Mutating a minibinder against a CopG family protein

The target is a ribbon-helix-helix protein of the CopG family, from Xenorhabdus.

Target sequence: MTQDKHVRRSRLPRGMASKNPVMMRLSDDEYEELNVIAIRESRSMSSMARIIYLNAVKIALDGHVRCSNLPRRDRSKNKLVAMRLSNVELAELYLIAEREDRPISNMARILYLSSVENFR

Starting binder sequence: PSEEEFEEIKEIFIEYMRQNGEIISEINVFPQVDDDGEESWLIDFIIIEDGEEISKFGEIIIEDGVPYITVFDENQ

Co-folded model of the target and the binder:
């Protein structure tokens, strides 16, 4: 059997085998806002980001995504957050990203940002 | 995490990529803990291919002192 020559992901060590990290770059202000919300809700930033993101996915699967001209982030001024998505949730992201012709991390960021105001 | 731990994670990731034939020009690492207490290191890095910078993401999970490394294809 021919294996992927990059990195095999079939052996995640801590019961994360069915979950997929999706990375998002956030500005310092966006990251701090997520932190404030996460603390208020007694959740990790990763878990809170996923909840906010999933709220937007419900609307986006109906075919309504508010595309914004979000500026490209300067790597030196940004923070990184990962959400852990199930295989089904990841497939939904790929569907939306393909429909919108966007990379998946960019699509995830747009979906997250479209919904974060609802959690303020 | 200490500055020493940040540098150790960078060195682990840089060496992994070098063994796979890739030279990293820029790297930042970010610790993360989920609700279950599972720890991971998120990697934001750049490689140079044909004179162009290519931005990529990676992840390191350390279990019993053993690093498990995943590199994601571009545009994730």
């Amino acid at each position: 059997m021919t294996q992927d020559k990059h990195v095999r992901r079939s052996r995640l060590p801590r019961g994360m085998a069915s979950k997929n990290p999706v990375m998002m770059r956030l500005s310092d202000d966006e990251y701090e806002e997520l932190n404030v919300i996460a603390i208020r809700e007694s959740r990790s930033m990763s878990s809170m980001a996923r909840i906010i993101y999933l709220n937007a996915v419900k609307i986006a699967l109906d075919g309504h995504v508010r595309c914004s001209n979000l500026p490209r982030r300067d790597r030196s001024k940004n923070k990184l957050v990962a959400m852990r998505l199930s295989n089904v949730e990841l497939a939904e992201l790929y569907l939306i990203a393909e429909r919108e012709d966007r990379p998946i991390s960019n699509m995830a960021r747009i979906l997250y940002l479209s919904s974060v105001e609802n959690f303020r | 995490p200490s500055e020493e731990e940040f540098e150790e994670i960078k060195e682990i990731f840089i060496e992994y990529m070098r063994q796979n034939g890739e030279i990293i020009s820029e790297i930042n690492v970010f610790p993360q803990v989920d609700d279950d207490g599972e720890e991971s290191w998120l990697i934001d890095f750049i490689i140079i291919e044909d004179g162009e910078e290519i931005s990529k993401f990676g992840e390191i999970i350390i279990e019993d002192g053993v690093p498990y490394i995943t590199v994601f294809d571009e545009n994730q």

All structures and outcomes here are computed, so statements about binding describe predicted interface quality and rest on no experiment.

Q: What does F57H, in the binder's third strand, do to the starting design?

A: It is predicted to impair binding severely. Binder F57 lies against target M23, R25 and L80, and with histidine there the model finds no reliable binding arrangement. The smaller, more polar ring is probably a poor partner for the greasy methionine and leucine side chains.

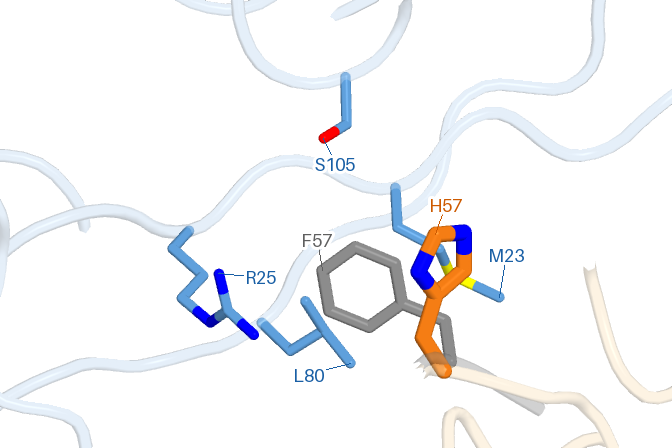
F57H is shown with the old side chain in gray, the new one in orange, and target M23, R25, L80 and S105 in blue. In every panel, a dashed line is a polar contact in that particular model; the text counts only contacts that most of the models share.

Q: How does S55H, on the same strand, compare with the starting design?

A: This mutant is less likely to bind, by the model. Binder S55 makes a hydrogen bond to target R25, whereas the mutant sits differently and its histidine only grazes target R84. The bulkier ring may not fit where the small hydroxyl does.

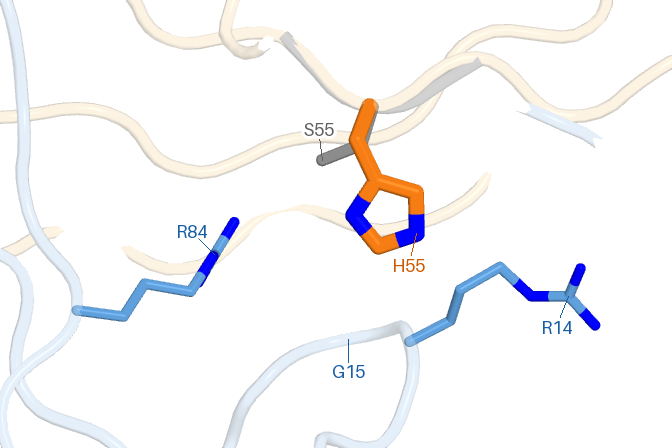
S55H is shown with target R14, G15 and R84.

Q: What happens with F30M+Q32N+E59K+F72L?

A: The set is predicted to be very harmful. In the starting design, binder F30 rests on target K79 and L80, Q32 hydrogen-bonds to the backbone of target A82, E59 forms a salt bridge with target R84, and F72 covers target P21 and M23. The mutant cannot be placed with confidence. Putting lysine opposite an arginine is a plausible cause, but no mutation is isolated.

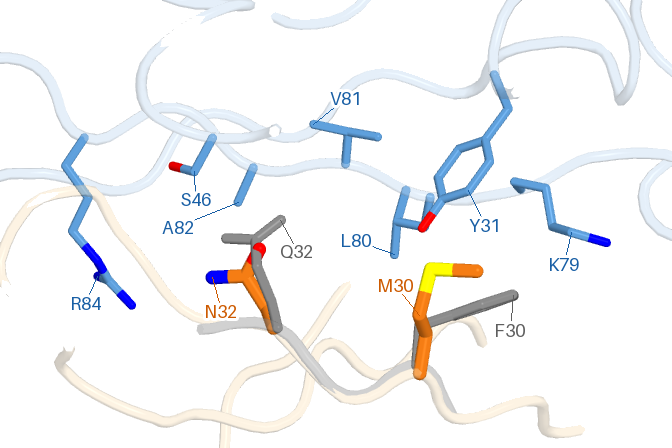
F30M and Q32N appear with target Y31, S46, K79, L80 and A82.

Q: And V33I+D35G+F57M+E63Q?

A: The model makes this mutant far less likely to bind and leaves its position uncertain. Glycine removes the loop side chain through which binder D35 hydrogen-bonds to target S44 and S47, and methionine replaces the F57 ring. These losses seem likelier causes than the mild changes at binder V33 and E63, which have little or no target contact.

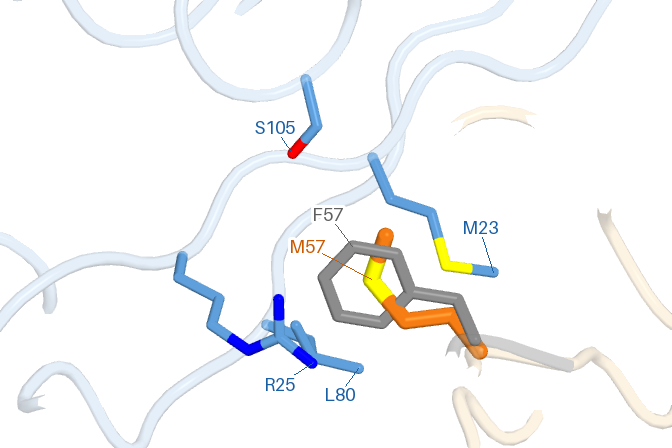
F57M is drawn beside target M23, R25, L80 and S105.

Q: How does N28W+E38Y+L42M+Q76S fare?

A: It is predicted to impair binding greatly, and no dependable complex emerges. Binder L42 ordinarily nestles among target M23, L80, V81 and A82, a nonpolar patch that may suit branched leucine better than flexible methionine. Binder Q76 also contacts target P21, I104 and S105, and large rings arrive at positions 28 and 38, so the blame cannot be assigned.

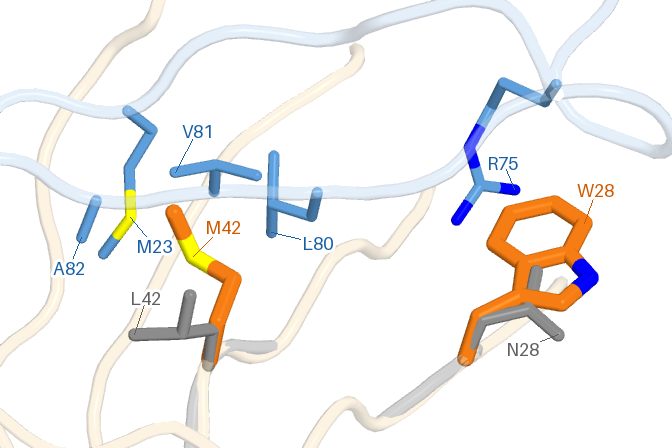
L42M and N28W are shown with target M23, R75, L80, V81 and A82.

Q: What about E38V alone, in the binder's second strand?

A: It is predicted to improve binding and becomes the running best, so E38V is carried forward. Neither glutamate nor valine touches the target steadily here. Elsewhere, binder D34 gains a salt bridge to target R84, while the backbone of binder Q76 loses its hydrogen bond to target S105. The effect may be indirect, as contacts at position 38 do not explain it.

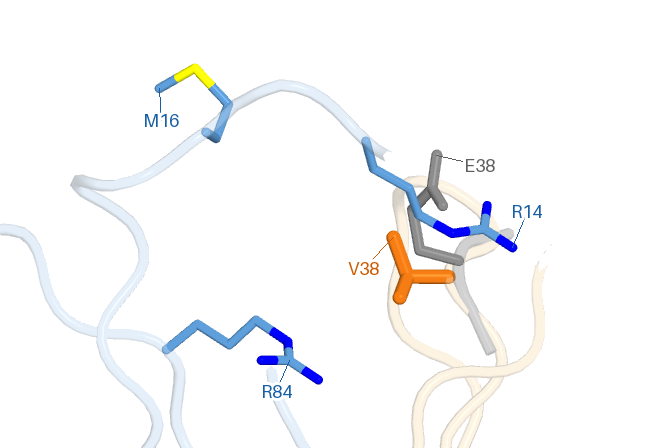
E38V appears with target R14, M16 and R84.

Q: What follows from adding L42A+I43G+E59A+I62A to the running best?

A: These mutations are predicted to be very harmful, and the model no longer settles on a complex. Alanine trims away most of the side chain that binder L42 sets into the nonpolar patch, and it cannot reproduce the salt bridge from binder E59 to target R84. Binder I43 and I62 hardly engage the target, but shrinking them could loosen the binder's own sheet.

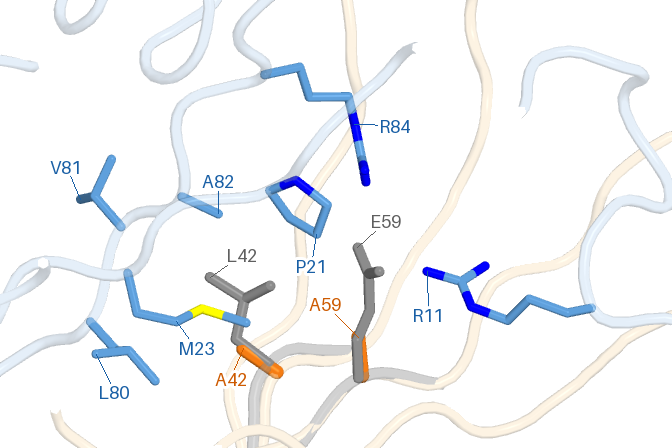
L42A and E59A are drawn with target P21, M23, L80, V81, A82 and R84.

Q: What is the effect of I69N, in the binder's fourth strand?

A: Binding becomes much less likely, by the model, with no trustworthy placement. Binder I69 only brushes target H6, so its contacts do not account for the result. One possibility is that isoleucine, which is nonpolar and suits strands, supports the fold in a way asparagine cannot.

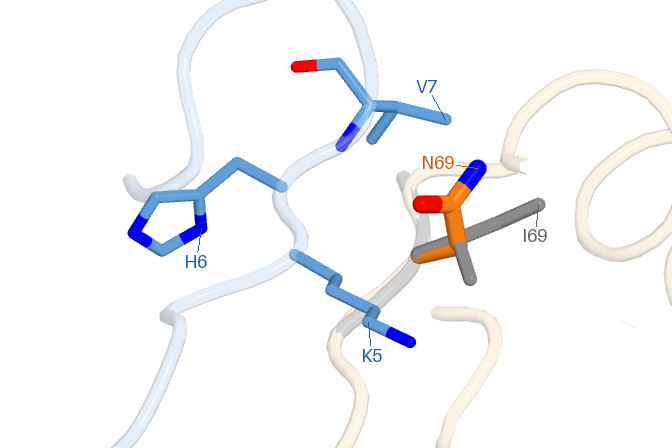
I69N is shown near target K5, H6 and V7.

Q: How does E59W+I61D+F72L+Q76I compare with the running best?

A: It is predicted to impair binding. The binder shifts, with W59 lying across target P21, M23, A82 and R84, and D61 taking over the salt bridge to target R84. Binder L72 still meets target P21 and M23, while I76 makes only glancing contacts. Salt bridges from binder D34 to target R84 and from binder D36 to target K19 disappear, which may outweigh the added packing.

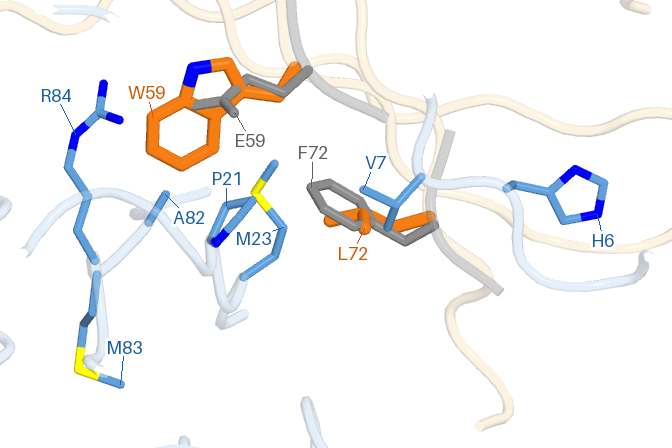
E59W and F72L appear with target V7, P21, M23, A82 and R84.

Q: What does N28K+F30M+V66I+T70Q do?

A: It is predicted to improve binding, and all four mutations join E38V in the running best. Binder K28 hydrogen-bonds to the backbone of target N78, and Q70 rests on target L12, where the shorter N28 and T70 had no lasting contact. Binder M30 keeps the phenylalanine's contacts with target K79 and L80 and adds target Y31, while I66 just skims target R8.

The binder also shifts, bringing its D44 against target L80, I61 against target P13 and E74 against target R25. Longer, flexible side chains seem to broaden the interface, though no single mutation can take the credit.

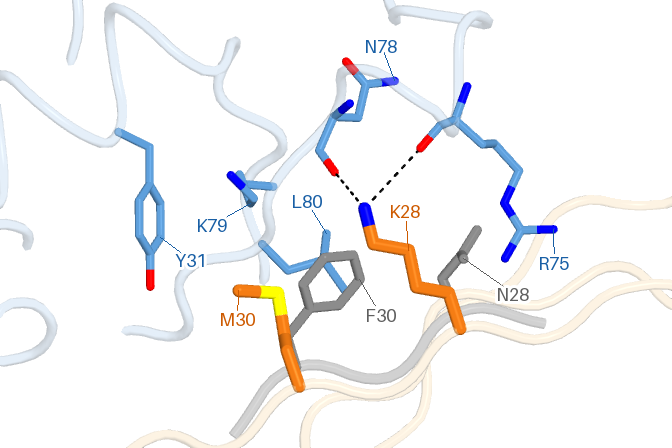
F30M and N28K are shown with target Y31, R75, N78, K79 and L80.

Q: What comes of E26D+D35G+D44F+Y68F?

A: The combination is predicted to be very harmful, leaving no convincing complex. In the running best, binder D35 pairs with target R43 and hydrogen-bonds to target S44 and S47, while binder D44 pairs with target R25. Removing both acids from this basic surface probably matters more than shortening E26 or taking the hydroxyl off Y68, which lies along target R11, L12 and P13.

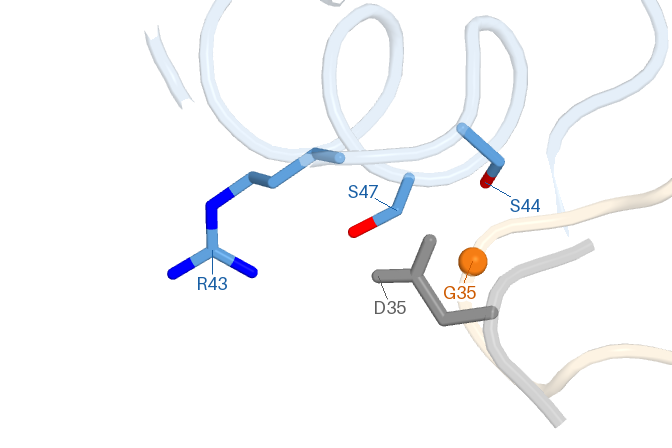
D35G is drawn with target R43, S44 and S47.

Q: And Y16I+V33I+D34N+D44R?

A: This mutant is far less likely to bind, by the model, which cannot place it reliably. D44R turns the acidic partner of target R25 into a like charge that would be expected to repel it. Y16I also removes the ring that the binder's first helix lays against target R9. Either could contribute, whereas binder V33 and D34 touch the target only lightly.

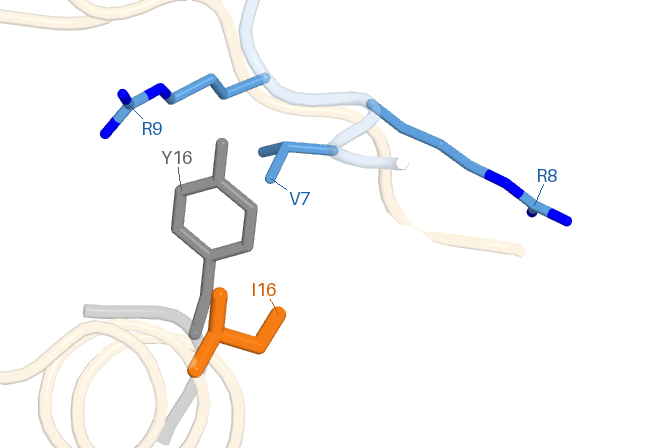
Y16I appears beside target V7, R8 and R9.

Q: What happens with F72A, in the binder's fourth strand?

A: It is predicted to impair binding sharply. Binder F72 covers target P21 and M23, and with alanine no reliable arrangement remains. A methyl group is presumably too small to span this nonpolar surface, which leucine still reaches in the earlier mutant containing E59W.

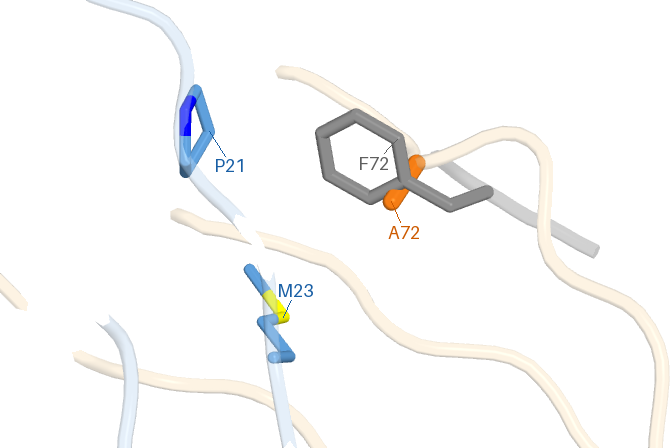
F72A is shown with target P21 and M23.

Q: How does Q70F, on the same strand, fare?

A: It is predicted to be very harmful. Binder Q70 leans on target L12, but phenylalanine meets target R9 instead. The backbone hydrogen bond between binder I69 and target S10 is lost, as is the packing of binder V38 against target M16 and binder E59 against target P21. The rigid ring appears to disturb how the target's N-terminal loop lies along the binder.

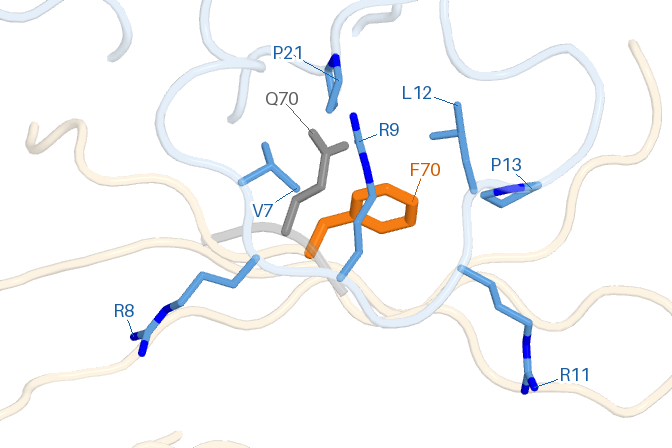
Q70F is drawn with target R9, R11, L12, P13 and P21.

Q: What about F57V?

A: The model makes binding far less likely. Valine still touches target M23 and L80 but no longer reaches target R25. Packing also lapses between binder Q32 and target A82, binder I46 and target R75, and binder E59 and target P21. Taken with F57H, this suggests that the site needs both the size and the nonpolar character of phenylalanine.

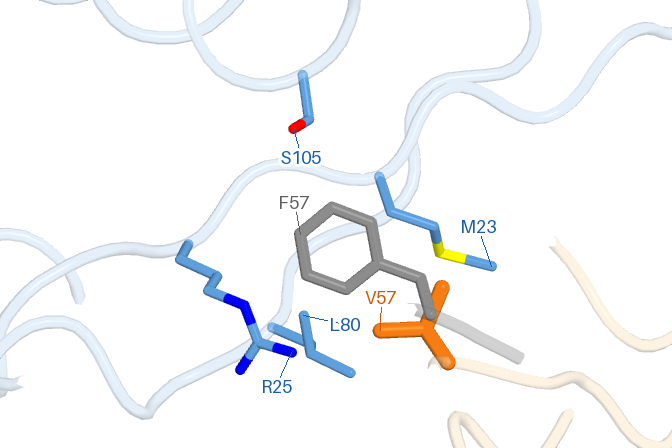
F57V appears with target M23, R25, L80 and S105.

Q: What is the effect of E26D alone, in the binder's first strand?

A: It is predicted to be harmless but no real help, so the running best keeps E26. Glutamate only grazes target R75, while aspartate forms a salt bridge with it, perhaps too exposed to water to add much. The result also suggests that the damage from E26D+D35G+D44F+Y68F comes from the other mutations.

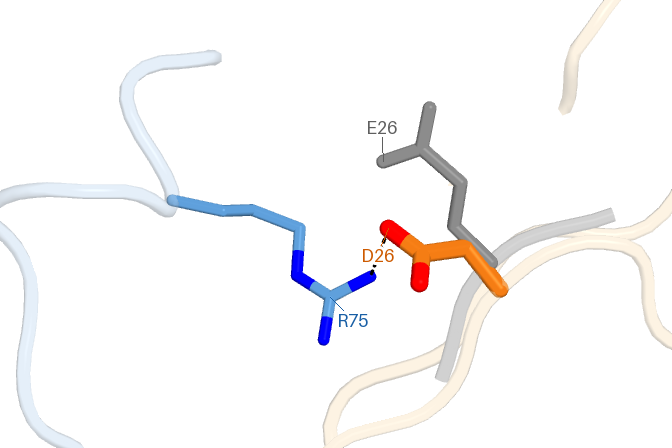
E26D is shown beside target R75.

Q: What does K28I do on that strand?

A: It is predicted to impair binding heavily. Isoleucine has no amino group to hydrogen-bond with the backbone of target N78, and it merely brushes target R75. Binder F57 gains contact with target S105, but binder V38, E59 and I69 lose their contacts with target M16, P21 and S10, respectively. The lysine may help hold the wider interface in register.

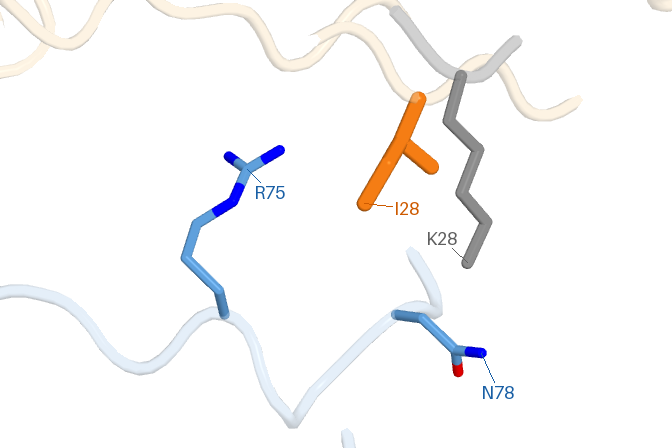
K28I is drawn with target R75 and N78.

Q: How does Q32L+F57W+Y68V+I69E compare with the running best?

A: It is much less likely to bind, by the model, and its placement is uncertain. Leucine cannot supply the hydrogen bond from binder Q32 to the backbone of target A82, and valine offers target R11, L12 and P13 less surface than Y68 does. Tryptophan may crowd the F57 site, and I69E, like I69N, puts a polar group where the fold may need a nonpolar one. These effects cannot be separated.

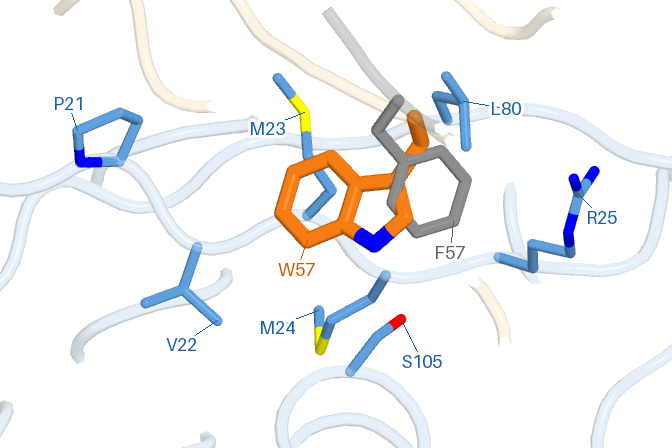
F57W appears with target P21, M23, R25, L80 and S105.

Q: What happens with D44K+F45H+F57Y+E74L?

A: The set is predicted to be very harmful, and no credible complex results. Binder D44, F57 and E74 all meet target R25, the acids through salt bridges and the ring through packing. Reversing one charge, removing the other and adding a hydroxyl to the ring probably dismantles this arrangement. Binder F45 has no steady target contact, though replacing it might affect the fold.

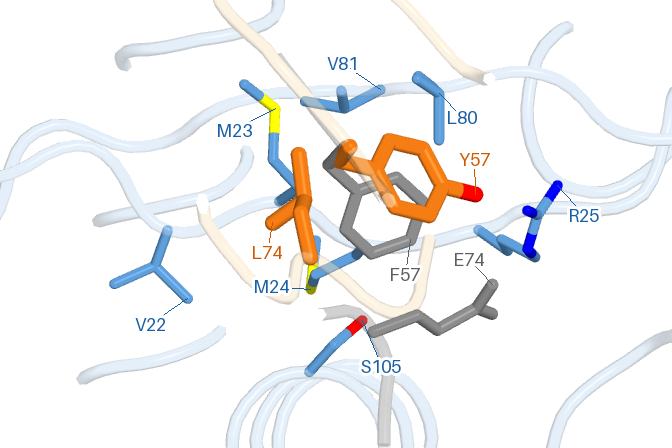
E74L and F57Y are shown with target M23, R25, L80 and S105.

Q: Which design comes out best overall?

A: It is the starting design with N28K+F30M+E38V+V66I+T70Q. By the model, it is far more likely to bind than the start, and its interface is predicted with confidence.

Its sequence: PSEEEFEEIKEIFIEYMRQNGEIISEIKVMPQVDDDGVESWLIDFIIIEDGEEISKFGEIIIEDGIPYIQVFDENQ

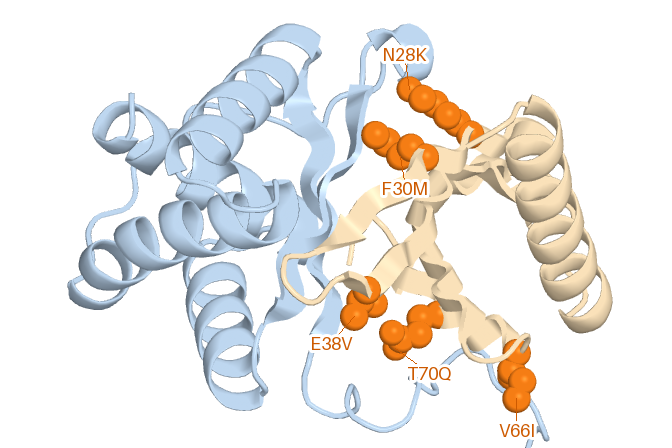
The whole complex is shown with the target in pale blue, the binder in pale orange, and side chains that differ from the start as orange spheres.

Q: What does this target want from a binder?

A: The predictions favor a sheet with a nonpolar center, where binder L42, F57 and F72 together cover target P21, M23, L80, V81 and A82. Single mutations support phenylalanine over histidine or valine at 57, and over alanine at 72.

Around that center, they favor acids facing the target's arginines: binder D35 at target R43 and its neighboring serines, D44 and E74 at target R25, and E59 at target R84. Evidence for these, as for L42 and for Q32 with its bond to the target backbone, comes from contacts and combined mutations. At the edges, the favored design has binder K28 reaching the backbone of target N78, M30 against target Y31, K79 and L80, and Y68, I69 and Q70 alongside the target loop from S10 to P13.

The predictions argue against shrinking the central nonpolar side chains or setting positive charges opposite the target's arginines. They also disfavor isoleucine at binder position 28, histidine at 55, a polar side chain at 69 and phenylalanine at 70.